# Reading a nanobody interface on the UPF0250 protein NMB1218

At the very tip of our target's chain sits a leucine, its greasy side chain part of a site built from strands, helices and loops. The target is the UPF0250 protein NMB1218, and our binder is a nanobody of 117 residues.

Here is the target: MTEQKNKTSLIEFPCTFPLKVMGAVHPEFEQAVLDTVRLHAPDTQAHHITTRPSSKGNYTGATVQVKVENQEQLDNIYRALTSHELVKVVL

And here is the starting nanobody: QVQLQESGGGLVQPGGSLRLSCAASGFTLSSYYMRWYRQAPGEEREFVAFISADGGYTNYADSVKGRFTISRDNGKNTLYLQMNSLKPEDTAVYFCVAFDDDFDFSWGQGTQVTVSS

Predicted complex (target, then binder):
């Protein structure tokens, strides 16, 4: 079974998952990340997000501690963040 | 110094398979978030696949779901992309990239995949 497509999570749910989001140096970036995560995890608050500039200053990184109940919810959050114009990479 | 080197590209017929490798040196692959990207001539780089540092989460671009599988072999410090059911639109240079927890990143050199129709 080690050759199965990796559609299933090895994550034990429910959990608090540390989403790492890299995106634009933009005043709306943190709020955009928060609003987008709230589409699928509405209990997420501003204090669950920490931000820092990238080492060269070309990007902003955000780490969001998000409470997720299942794989589908987590996948939806990744998809929504990836689709946002201010987001470059979701890790 | 972080170094990434892709290999395994080549010419393949539609419906065929290839396995790309991304060999890492100068760091331990399992401590990094790994992604594959691809770039066709005249286009921007496109996300293909992701594996988290602990290997617990993977995801894929919609265009490759069900056909491509990202994996790694910690013993060889190597990232893989198994590509099945290849289509002409998969033709591109494929790059691996490594991100650390501080959002710093390094790109590989790329390997050409050509799917002839």
């Amino acid at each position: 079974m080690t050759e199965q497509k990796n559609k299933t999570s090895l994550i034990e749910f429910p959990c608090t998952f540390p989403l790492k989001v890299m995106g634009a140096v933009h005043p709306e970036f943190e709020q955009a990340v928060l609003d987008t995560v709230r589409l699928h995890a509405p209990d997420t608050q501003a204090h669950h997000i920490t931000t820092r500039p990238s080492s060269k200053g070309n990007y902003t990184g955000a780490t969001v501690q998000v409470k997720v109940e299942n794989q589908e919810q987590l996948d939806n959050i990744y998809r929504a963040l990836t689709s946002h114009e201010l987001v470059k990479v979701v890790l | 110094q972080v170094q990434l080197q892709e290999s395994g590209g080549g010419l393949v017929q539609p419906g065929g398979s290839l396995r790309l490798s991304c060999a890492a040196s100068g760091f331990t692959l399992s401590s990094y978030y790994m992604r594959w990207y691809r770039q066709a001539p005249g286009e921007e780089r496109e996300f293909v696949a992701f594996i988290s540092a602990d290997g617990g989460y993977t995801n894929y671009a919609d265009s490759v779901k069900g056909r491509f599988t990202i994996s790694r072999d910690n013993g060889k410090n190597t990232l893989y992309l198994q590509m099945n059911s290849l289509k002409p639109e998969d033709t591109a240079v494929y790059f691996c990239v490594a991100f650390d927890d501080d959002f710093d990143f390094s790109w590989g050199q790329g390997t050409q995949v050509t799917v002839s129709s």

Every structure and verdict here is computed, not measured. Residues are numbered straight along each chain, with no antibody numbering scheme.

At the outset, the nanobody's Tyr33, Phe50, Phe99 and Phe103 gather around that terminal leucine, the target's Leu91. Its CDR2 loop reaches a helical patch, while CDR3 lies across the strands. Each round changes the incumbent, our leading design at that moment, and is judged against it.

## Round 1: Position 54

We put glutamate in place of the nanobody's Asp54, in CDR2, and the change is predicted to be helpful. Neither side chain keeps a lasting hold on the target, so direct contact offers no explanation. Over in CDR3, Asp101 gains a salt bridge to the target's Lys20, and Phe103 trades the target's Leu91 for Arg52. Glu54 is carried forward.

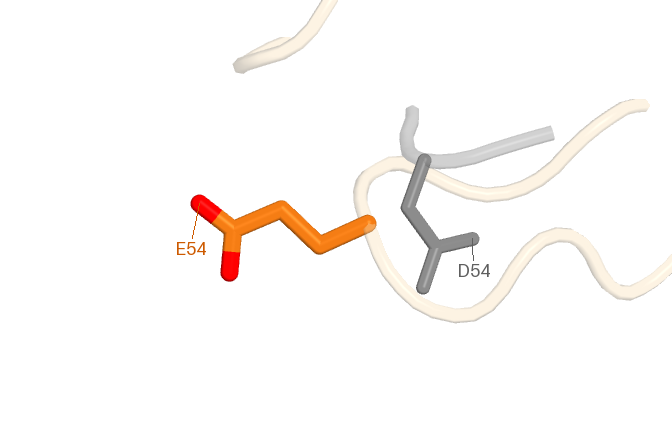
Glutamate in place of Asp54, with no target residue near enough to draw; close-ups show the old side chain in gray, the new in orange and target residues in blue. In every panel, a dashed line is a polar contact in that particular model; the text goes by what most predictions agree on, which may be fewer bonds.

## Round 2: Positions 55 and 103

Lysine goes in place of Gly55 in CDR2, and tyrosine in place of Phe103 in CDR3. Together they are expected to enhance affinity.

The glycine only grazed the target, whereas the lysine lies against its Ile11, Cys15 and Phe17, plausibly using its long hydrocarbon stem as a nonpolar surface. The neighboring Glu54 now reaches the target's Phe17 and Pro18. Tyr103 stays against the target's Lys20, Met22 and Gly61, and adds a hydrogen bond to the backbone of Ala62. This round cannot divide the credit, and both changes join the incumbent.

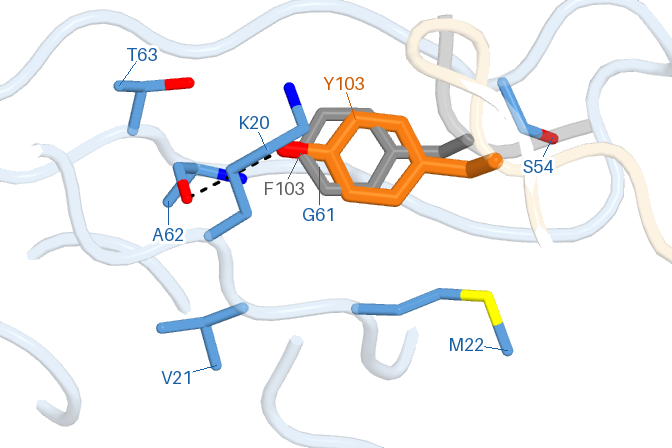
Tyrosine in place of Phe103, with the target's Lys20, Met22, Gly61 and Ala62 among the residues drawn.

## Round 3: Position 33

Phenylalanine in place of Tyr33, in CDR1, is computed to be unfavorable. The tyrosine rests against the target's Lys20 and Leu91; without the hydroxyl, only the leucine contact remains. The whole pose shifts, and although Glu54 finds a salt bridge to the target's Lys20, the binder's Arg35 and Phe50 lose contacts at the end of the target's chain. The hydroxyl may help seat the nanobody. Tyr33 stays.

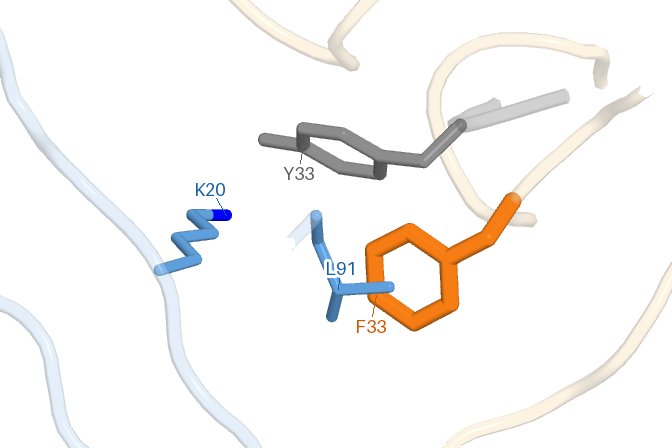
Phenylalanine in place of Tyr33, beside the target's Lys20 and Leu91.

## Round 4: Position 50

Next comes leucine in place of Phe50, in CDR2, which is expected to help. The ring touched the target's Tyr78 and Leu91, and the leucine keeps only Tyr78, while the binder's Tyr103 picks up the target's Ser54. Perhaps a smaller hydrophobic group lets the surfaces settle together, though the contacts don't establish that. The incumbent now carries Leu50.

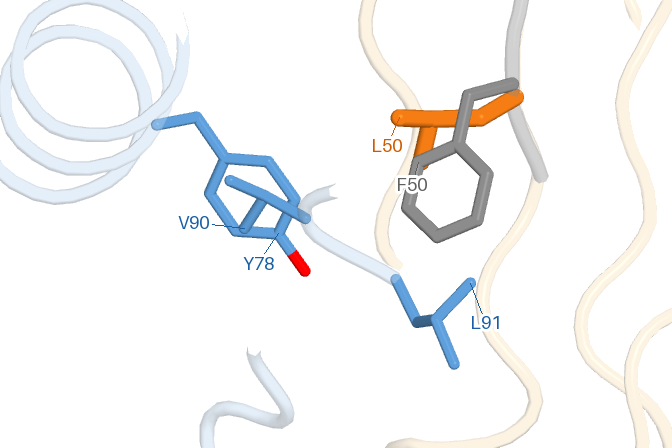
Leucine in place of Phe50, near the target's Tyr78, Val90 and Leu91.

## Round 5: Positions 54 and 99

We try aspartate in place of Glu54 along with tryptophan in place of Phe99, in CDR3. The pair is predicted to be very harmful, leaving no dependable model of the complex.

In the incumbent, Glu54 meets the target's Phe17 and Pro18, and Phe99 sits against its Met22, Val89 and Leu91. Tryptophan may overcrowd that nonpolar patch, and the starting design did dock with Asp54. Still, the changes arrive together, so blame remains uncertain. We keep neither.

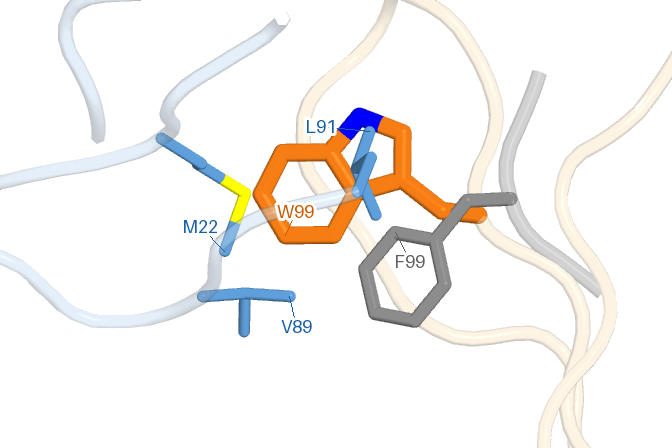
Tryptophan in place of Phe99, laid onto the earlier design's pose, with the target's Met22, Val89 and Leu91.

## Round 6: Position 56

With serine in place of Gly56, in CDR2, the prediction is a harmless change. Glycine brushes the target's Thr8, and serine brushes Thr8 and Ser9. There seems to be room for a small side chain here but little for it to grip, and the incumbent stands.

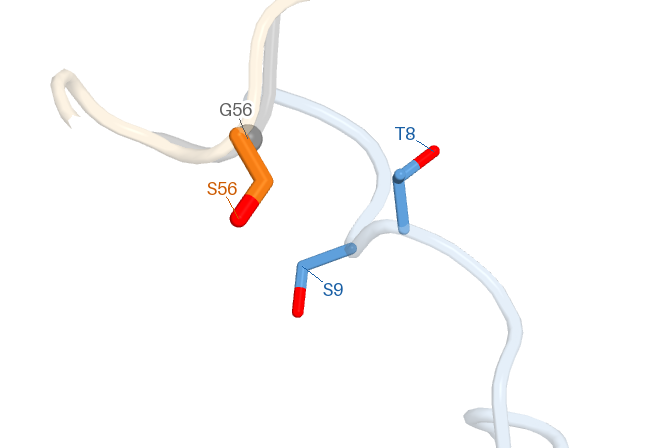
Serine in place of Gly56, by the target's Thr8 and Ser9.

## Round 7: Position 103

Phenylalanine in place of Tyr103 is computed to be neutral. The tyrosine, which in this incumbent hydrogen-bonds to the target's Lys20, gives way to a ring that loses the bond but adds contact with the target's Val21, Arg52 and Ala62. Either aromatic seems to serve. That hints that Lys55 drove the gain in round 2, although position 50 has changed since then. We retain Tyr103.

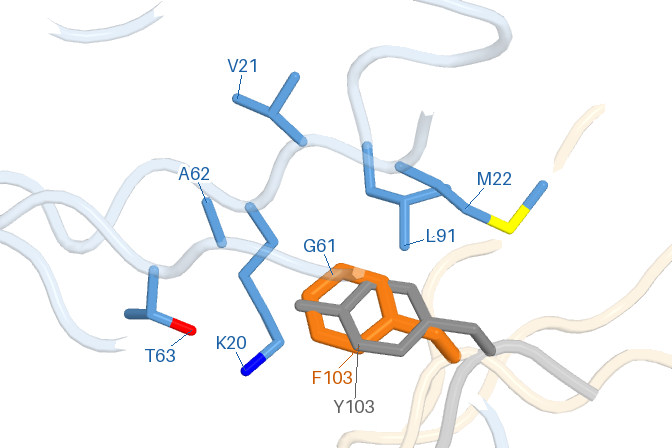
Phenylalanine in place of Tyr103, among target residues including Lys20, Val21, Met22 and Leu91.

## Round 8: Position 53

Now we put arginine in place of Ala53, in CDR2, and it is expected neither to help nor to hurt. Neither residue engages the target consistently, so the added charge apparently has no partner. The binder's Asp101 loses its backbone hydrogen bond to the target's Lys20 at no evident cost. Alanine remains.

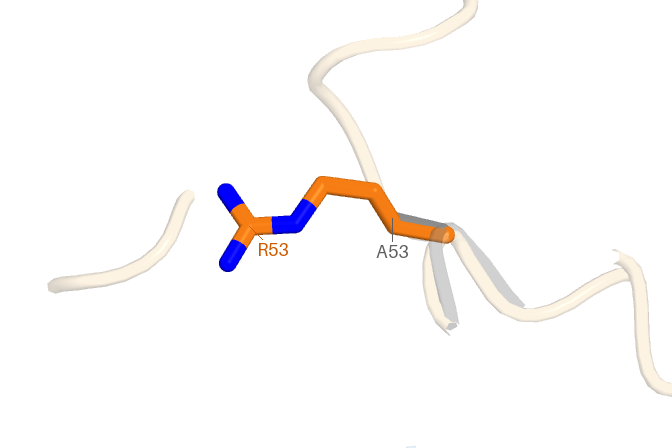
Arginine in place of Ala53, with no target residue close enough to appear.

## Round 9: Position 104

Alanine in place of Asp104, in CDR3, is predicted to be harmless. The aspartate hydrogen-bonds to the target's Ser55, which alanine merely skims. A bond to a loop serine may be worth little when water can satisfy both partners instead. The incumbent is unchanged.

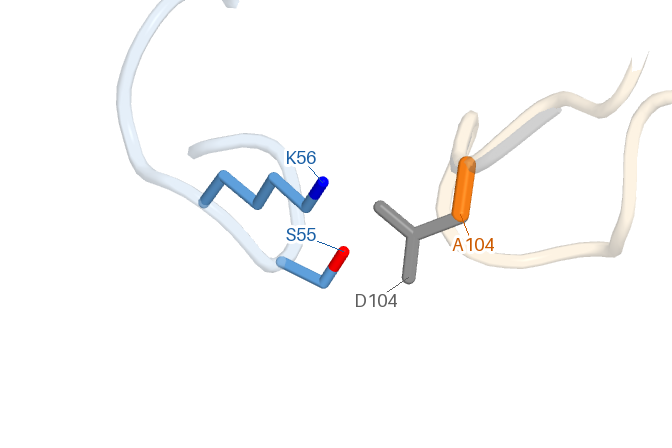
Alanine in place of Asp104, next to the target's Ser55 and Lys56.

## Round 10: Position 101

For tyrosine in place of Asp101, also in CDR3, the computed effect is neutral. This position makes backbone hydrogen bonds to the target's Lys20 and Arg52. Tyrosine preserves them and lays its ring against both residues, so the added contact may simply offset the loss of a negative charge near these basic side chains. We stay with aspartate.

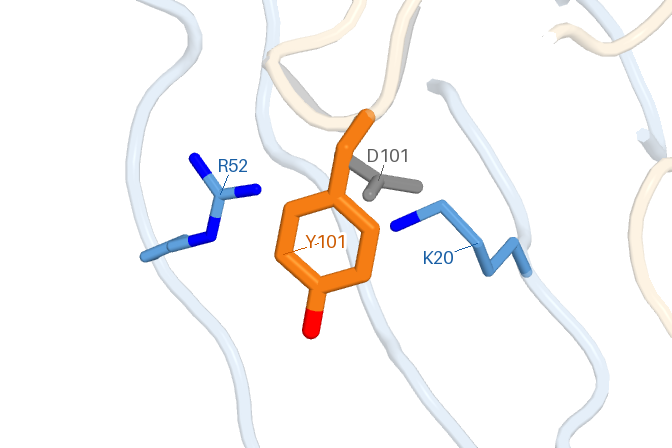
Tyrosine in place of Asp101, with the target's Lys20 and Arg52.

## Round 11: Position 104

Asparagine in place of Asp104 is expected to leave affinity about where it is. The amide keeps the hydrogen bond to the target's Ser55 while dropping the charge. As with alanine, the acid looks dispensable, but replacing it earns nothing and Asp104 stays.

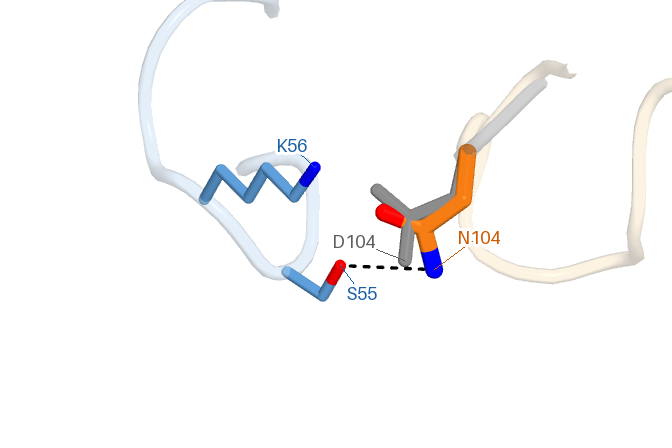
Asparagine in place of Asp104, alongside the target's Ser55 and Lys56.

## Round 12: Positions 35 and 102

Here we have tyrosine in place of Arg35, in CDR1, and arginine in place of Asp102, in CDR3. The combination is computed to be strongly unfavorable, and no convincing docked arrangement emerges.

The incumbent's Arg35 leans on the target's Val89 and hydrogen-bonds to the backbone of Val90, while its Asp102 forms a salt bridge with the target's Arg52. Tyrosine may be unable to reproduce the first interaction, and arginine would set like charges together at the second. Either could be responsible, and both are discarded.

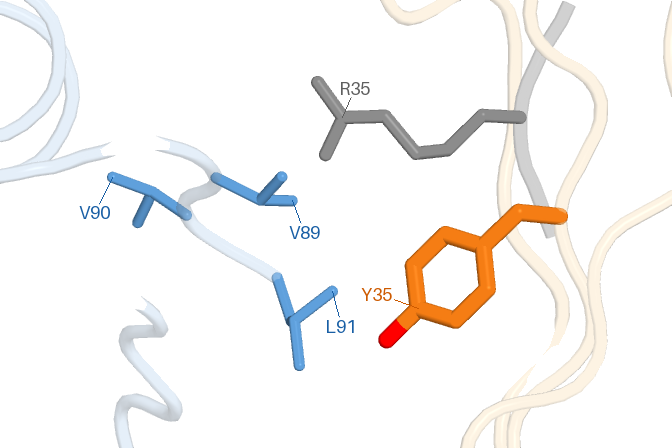
Tyrosine in place of Arg35, near the target's Val89, Val90 and Leu91.

## Round 13: Position 35

Phenylalanine in place of Arg35, on its own, is expected to reduce affinity sharply. Again the complex cannot be modelled with confidence. The target's valines might seem to invite a hydrophobic ring, but arginine offers both a nonpolar stem and a tip that can donate hydrogen bonds to a backbone. Both aromatic replacements fit the idea that this reach and polarity matter, so losing Arg35 could be enough to explain round 12. We keep it.

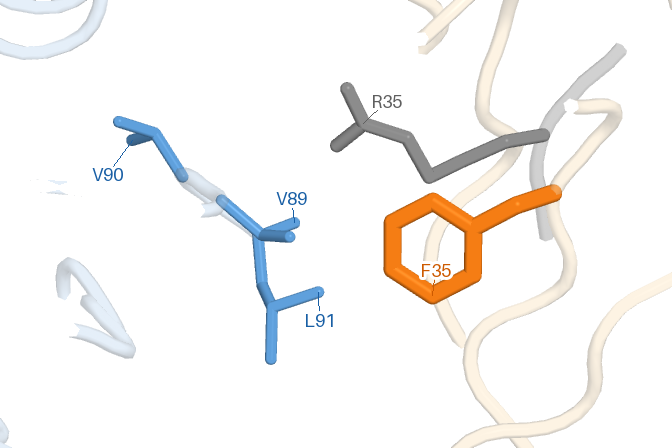
Phenylalanine in place of Arg35, facing the target's Val89, Val90 and Leu91.

## Round 14: Position 33

We try histidine in place of Tyr33, and it is predicted to be harmful. Like phenylalanine earlier, it keeps the target's Leu91 but loses Lys20. The binder's Asp101 and Tyr103 also lose their hydrogen bonds to that lysine. A polar ring alone seems insufficient, and tyrosine's longer reach may be what counts. The incumbent holds.

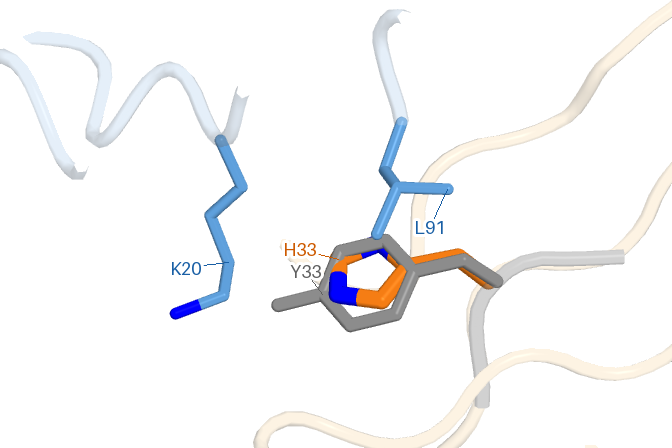
Histidine in place of Tyr33, with the target's Lys20 and Leu91.

## Round 15: Position 99

Valine in place of Phe99 comes out as harmless in the prediction. Of the target's Met22, Val89 and Leu91, the smaller side chain reaches only the leucine. The binder's Phe105, however, takes up contact with Met22 and Val89, which suggests that the patch needs covering and a neighbor can share the job. Phe99 is retained.

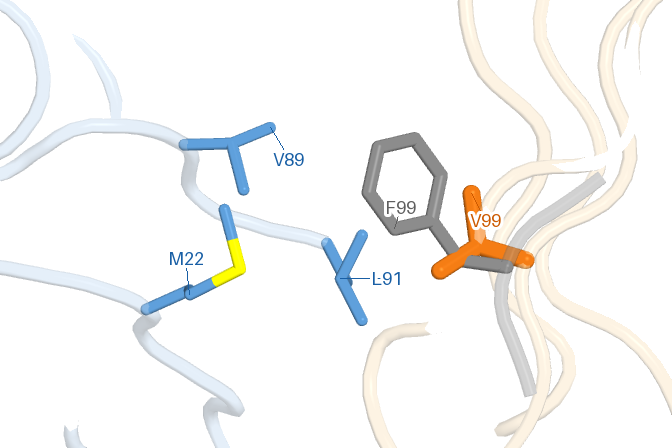
Valine in place of Phe99, by the target's Met22, Val89 and Leu91.

## Round 16: Positions 33 and 102

Phenylalanine goes in place of Tyr33, together with isoleucine in place of Asp102. The pair is computed to be neither favorable nor unfavorable.

Isoleucine gives up the salt bridge to the target's Arg52 and a backbone hydrogen bond to its Ser55, resting against the arginine instead. This time Phe33 touches both Lys20 and Leu91 of the target. So the cost seen in round 3 depends on context, and it may follow the lysine contact more than the hydroxyl itself. Ile102 is not tested alone, and neither change is adopted.

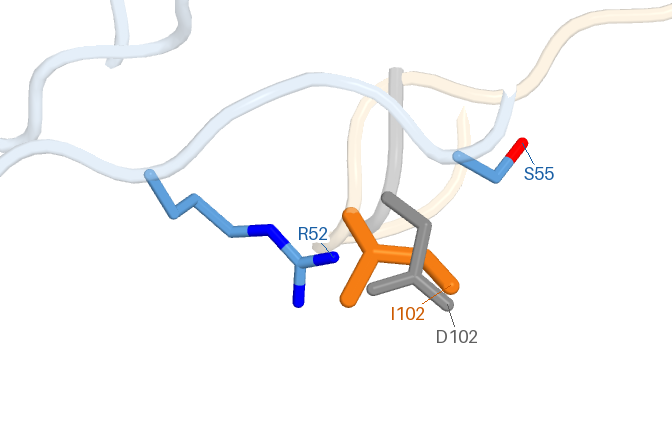
Isoleucine in place of Asp102, with the target's Arg52 and Ser55.

## Round 17: Position 101

Leucine in place of Asp101 is expected to hurt. The backbone hydrogen bond to the target's Arg52 survives, but the one to Lys20 goes, and the binder's Tyr103 lets go of that lysine altogether.

Losing the backbone bond was tolerated in round 8, so the wider retreat from the target's Lys20 is the likelier cause. Aspartate and tyrosine can both complement a positive charge, while leucine cannot. Asp101 remains.

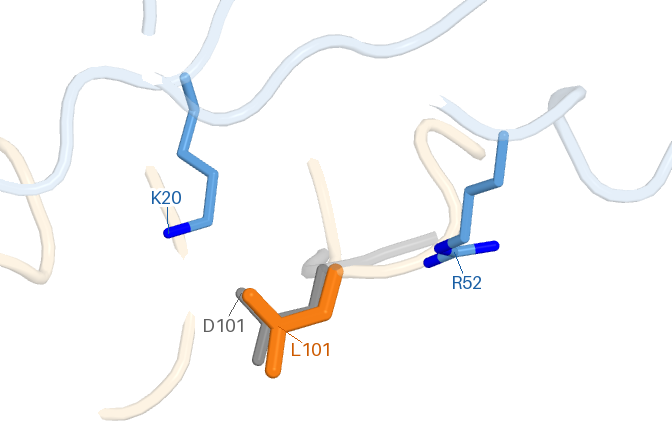
Leucine in place of Asp101, near the target's Lys20 and Arg52.

## Round 18: Position 104

We put leucine in place of Asp104, and the change is predicted to be harmless. The hydrogen bond to the target's Ser55 becomes a glancing contact with Ser55 and Lys56, and the binder's Asp102 loses its backbone bond to that serine. Small, polar and greasy replacements all fare alike, suggesting a peripheral position. The incumbent carries on.

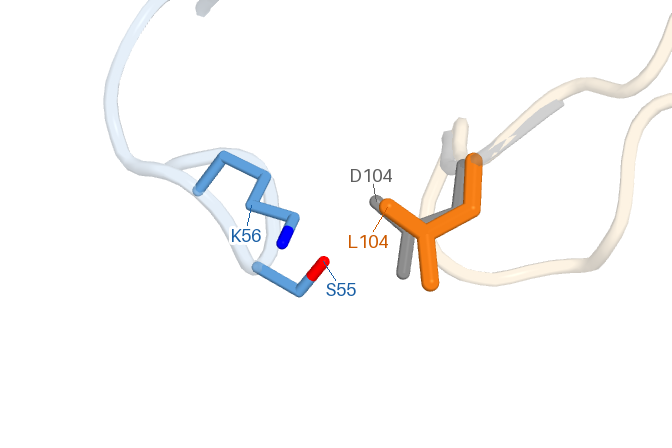
Leucine in place of Asp104, beside the target's Ser55 and Lys56.

## Round 19: Position 57

Phenylalanine in place of Tyr57, in CDR2, is computed to be highly unfavorable. The ring still nestles among the target's Ile11, Phe17, Gln71, Leu74 and Tyr78, but the hydrogen bond to its Asp75 is gone. Elsewhere, Lys55 loses the target's Cys15, and Asp101 its backbone bond to the target's Lys20.

With the ring's contacts intact, the hydroxyl is the natural explanation. Sheltered by nonpolar neighbors, its bond may be worth much more than one exposed to water. Tyr57 stays.

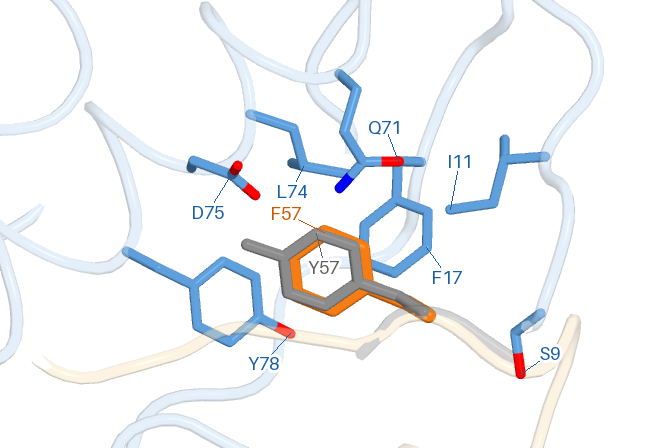
Phenylalanine in place of Tyr57, with target residues including Ile11, Phe17, Leu74, Asp75 and Tyr78.

## What this target wants

The best design overall is the one from round 4, carrying Leu50, Glu54, Lys55 and Tyr103. It is predicted to be far better than the starting nanobody, with moderate confidence in the modelled interface.

Its sequence is: QVQLQESGGGLVQPGGSLRLSCAASGFTLSSYYMRWYRQAPGEEREFVALISAEKGYTNYADSVKGRFTISRDNGKNTLYLQMNSLKPEDTAVYFCVAFDDDYDFSWGQGTQVTVSS

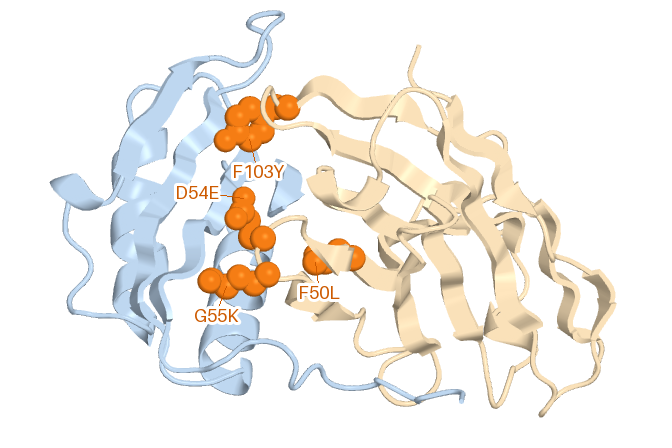
The whole final complex, with the target in pale blue, the binder in pale orange and the side chains that differ from the start as orange spheres.

The predictions favor two anchors on the binder, each combining nonpolar contact with a hydrogen bond: Tyr57, paired with the target's Asp75, and Arg35, reaching the backbone of the target's Val90. They also favor leucine over phenylalanine at binder position 50, against the target's Tyr78, and the long side chains of Glu54 and Lys55 beside the target's Phe17.

Around the target's Lys20 and Leu91, the models prefer tyrosine at binder position 33 and accept aspartate or tyrosine at 101 and either tyrosine or phenylalanine at 103. Phenylalanine or valine serves at 99. Positions 53, 56 and 104 tolerate the replacements tried, with no predicted gain.

What the predictions warn against is removing the hydroxyl of Tyr57, replacing Arg35 with an aromatic ring, and loosening the hold on the target's Lys20, as histidine at 33, leucine at 101 and, on its own, phenylalanine at 33 all do. Tryptophan at 99 and arginine at 102 also deserve caution, though each appears only alongside another change.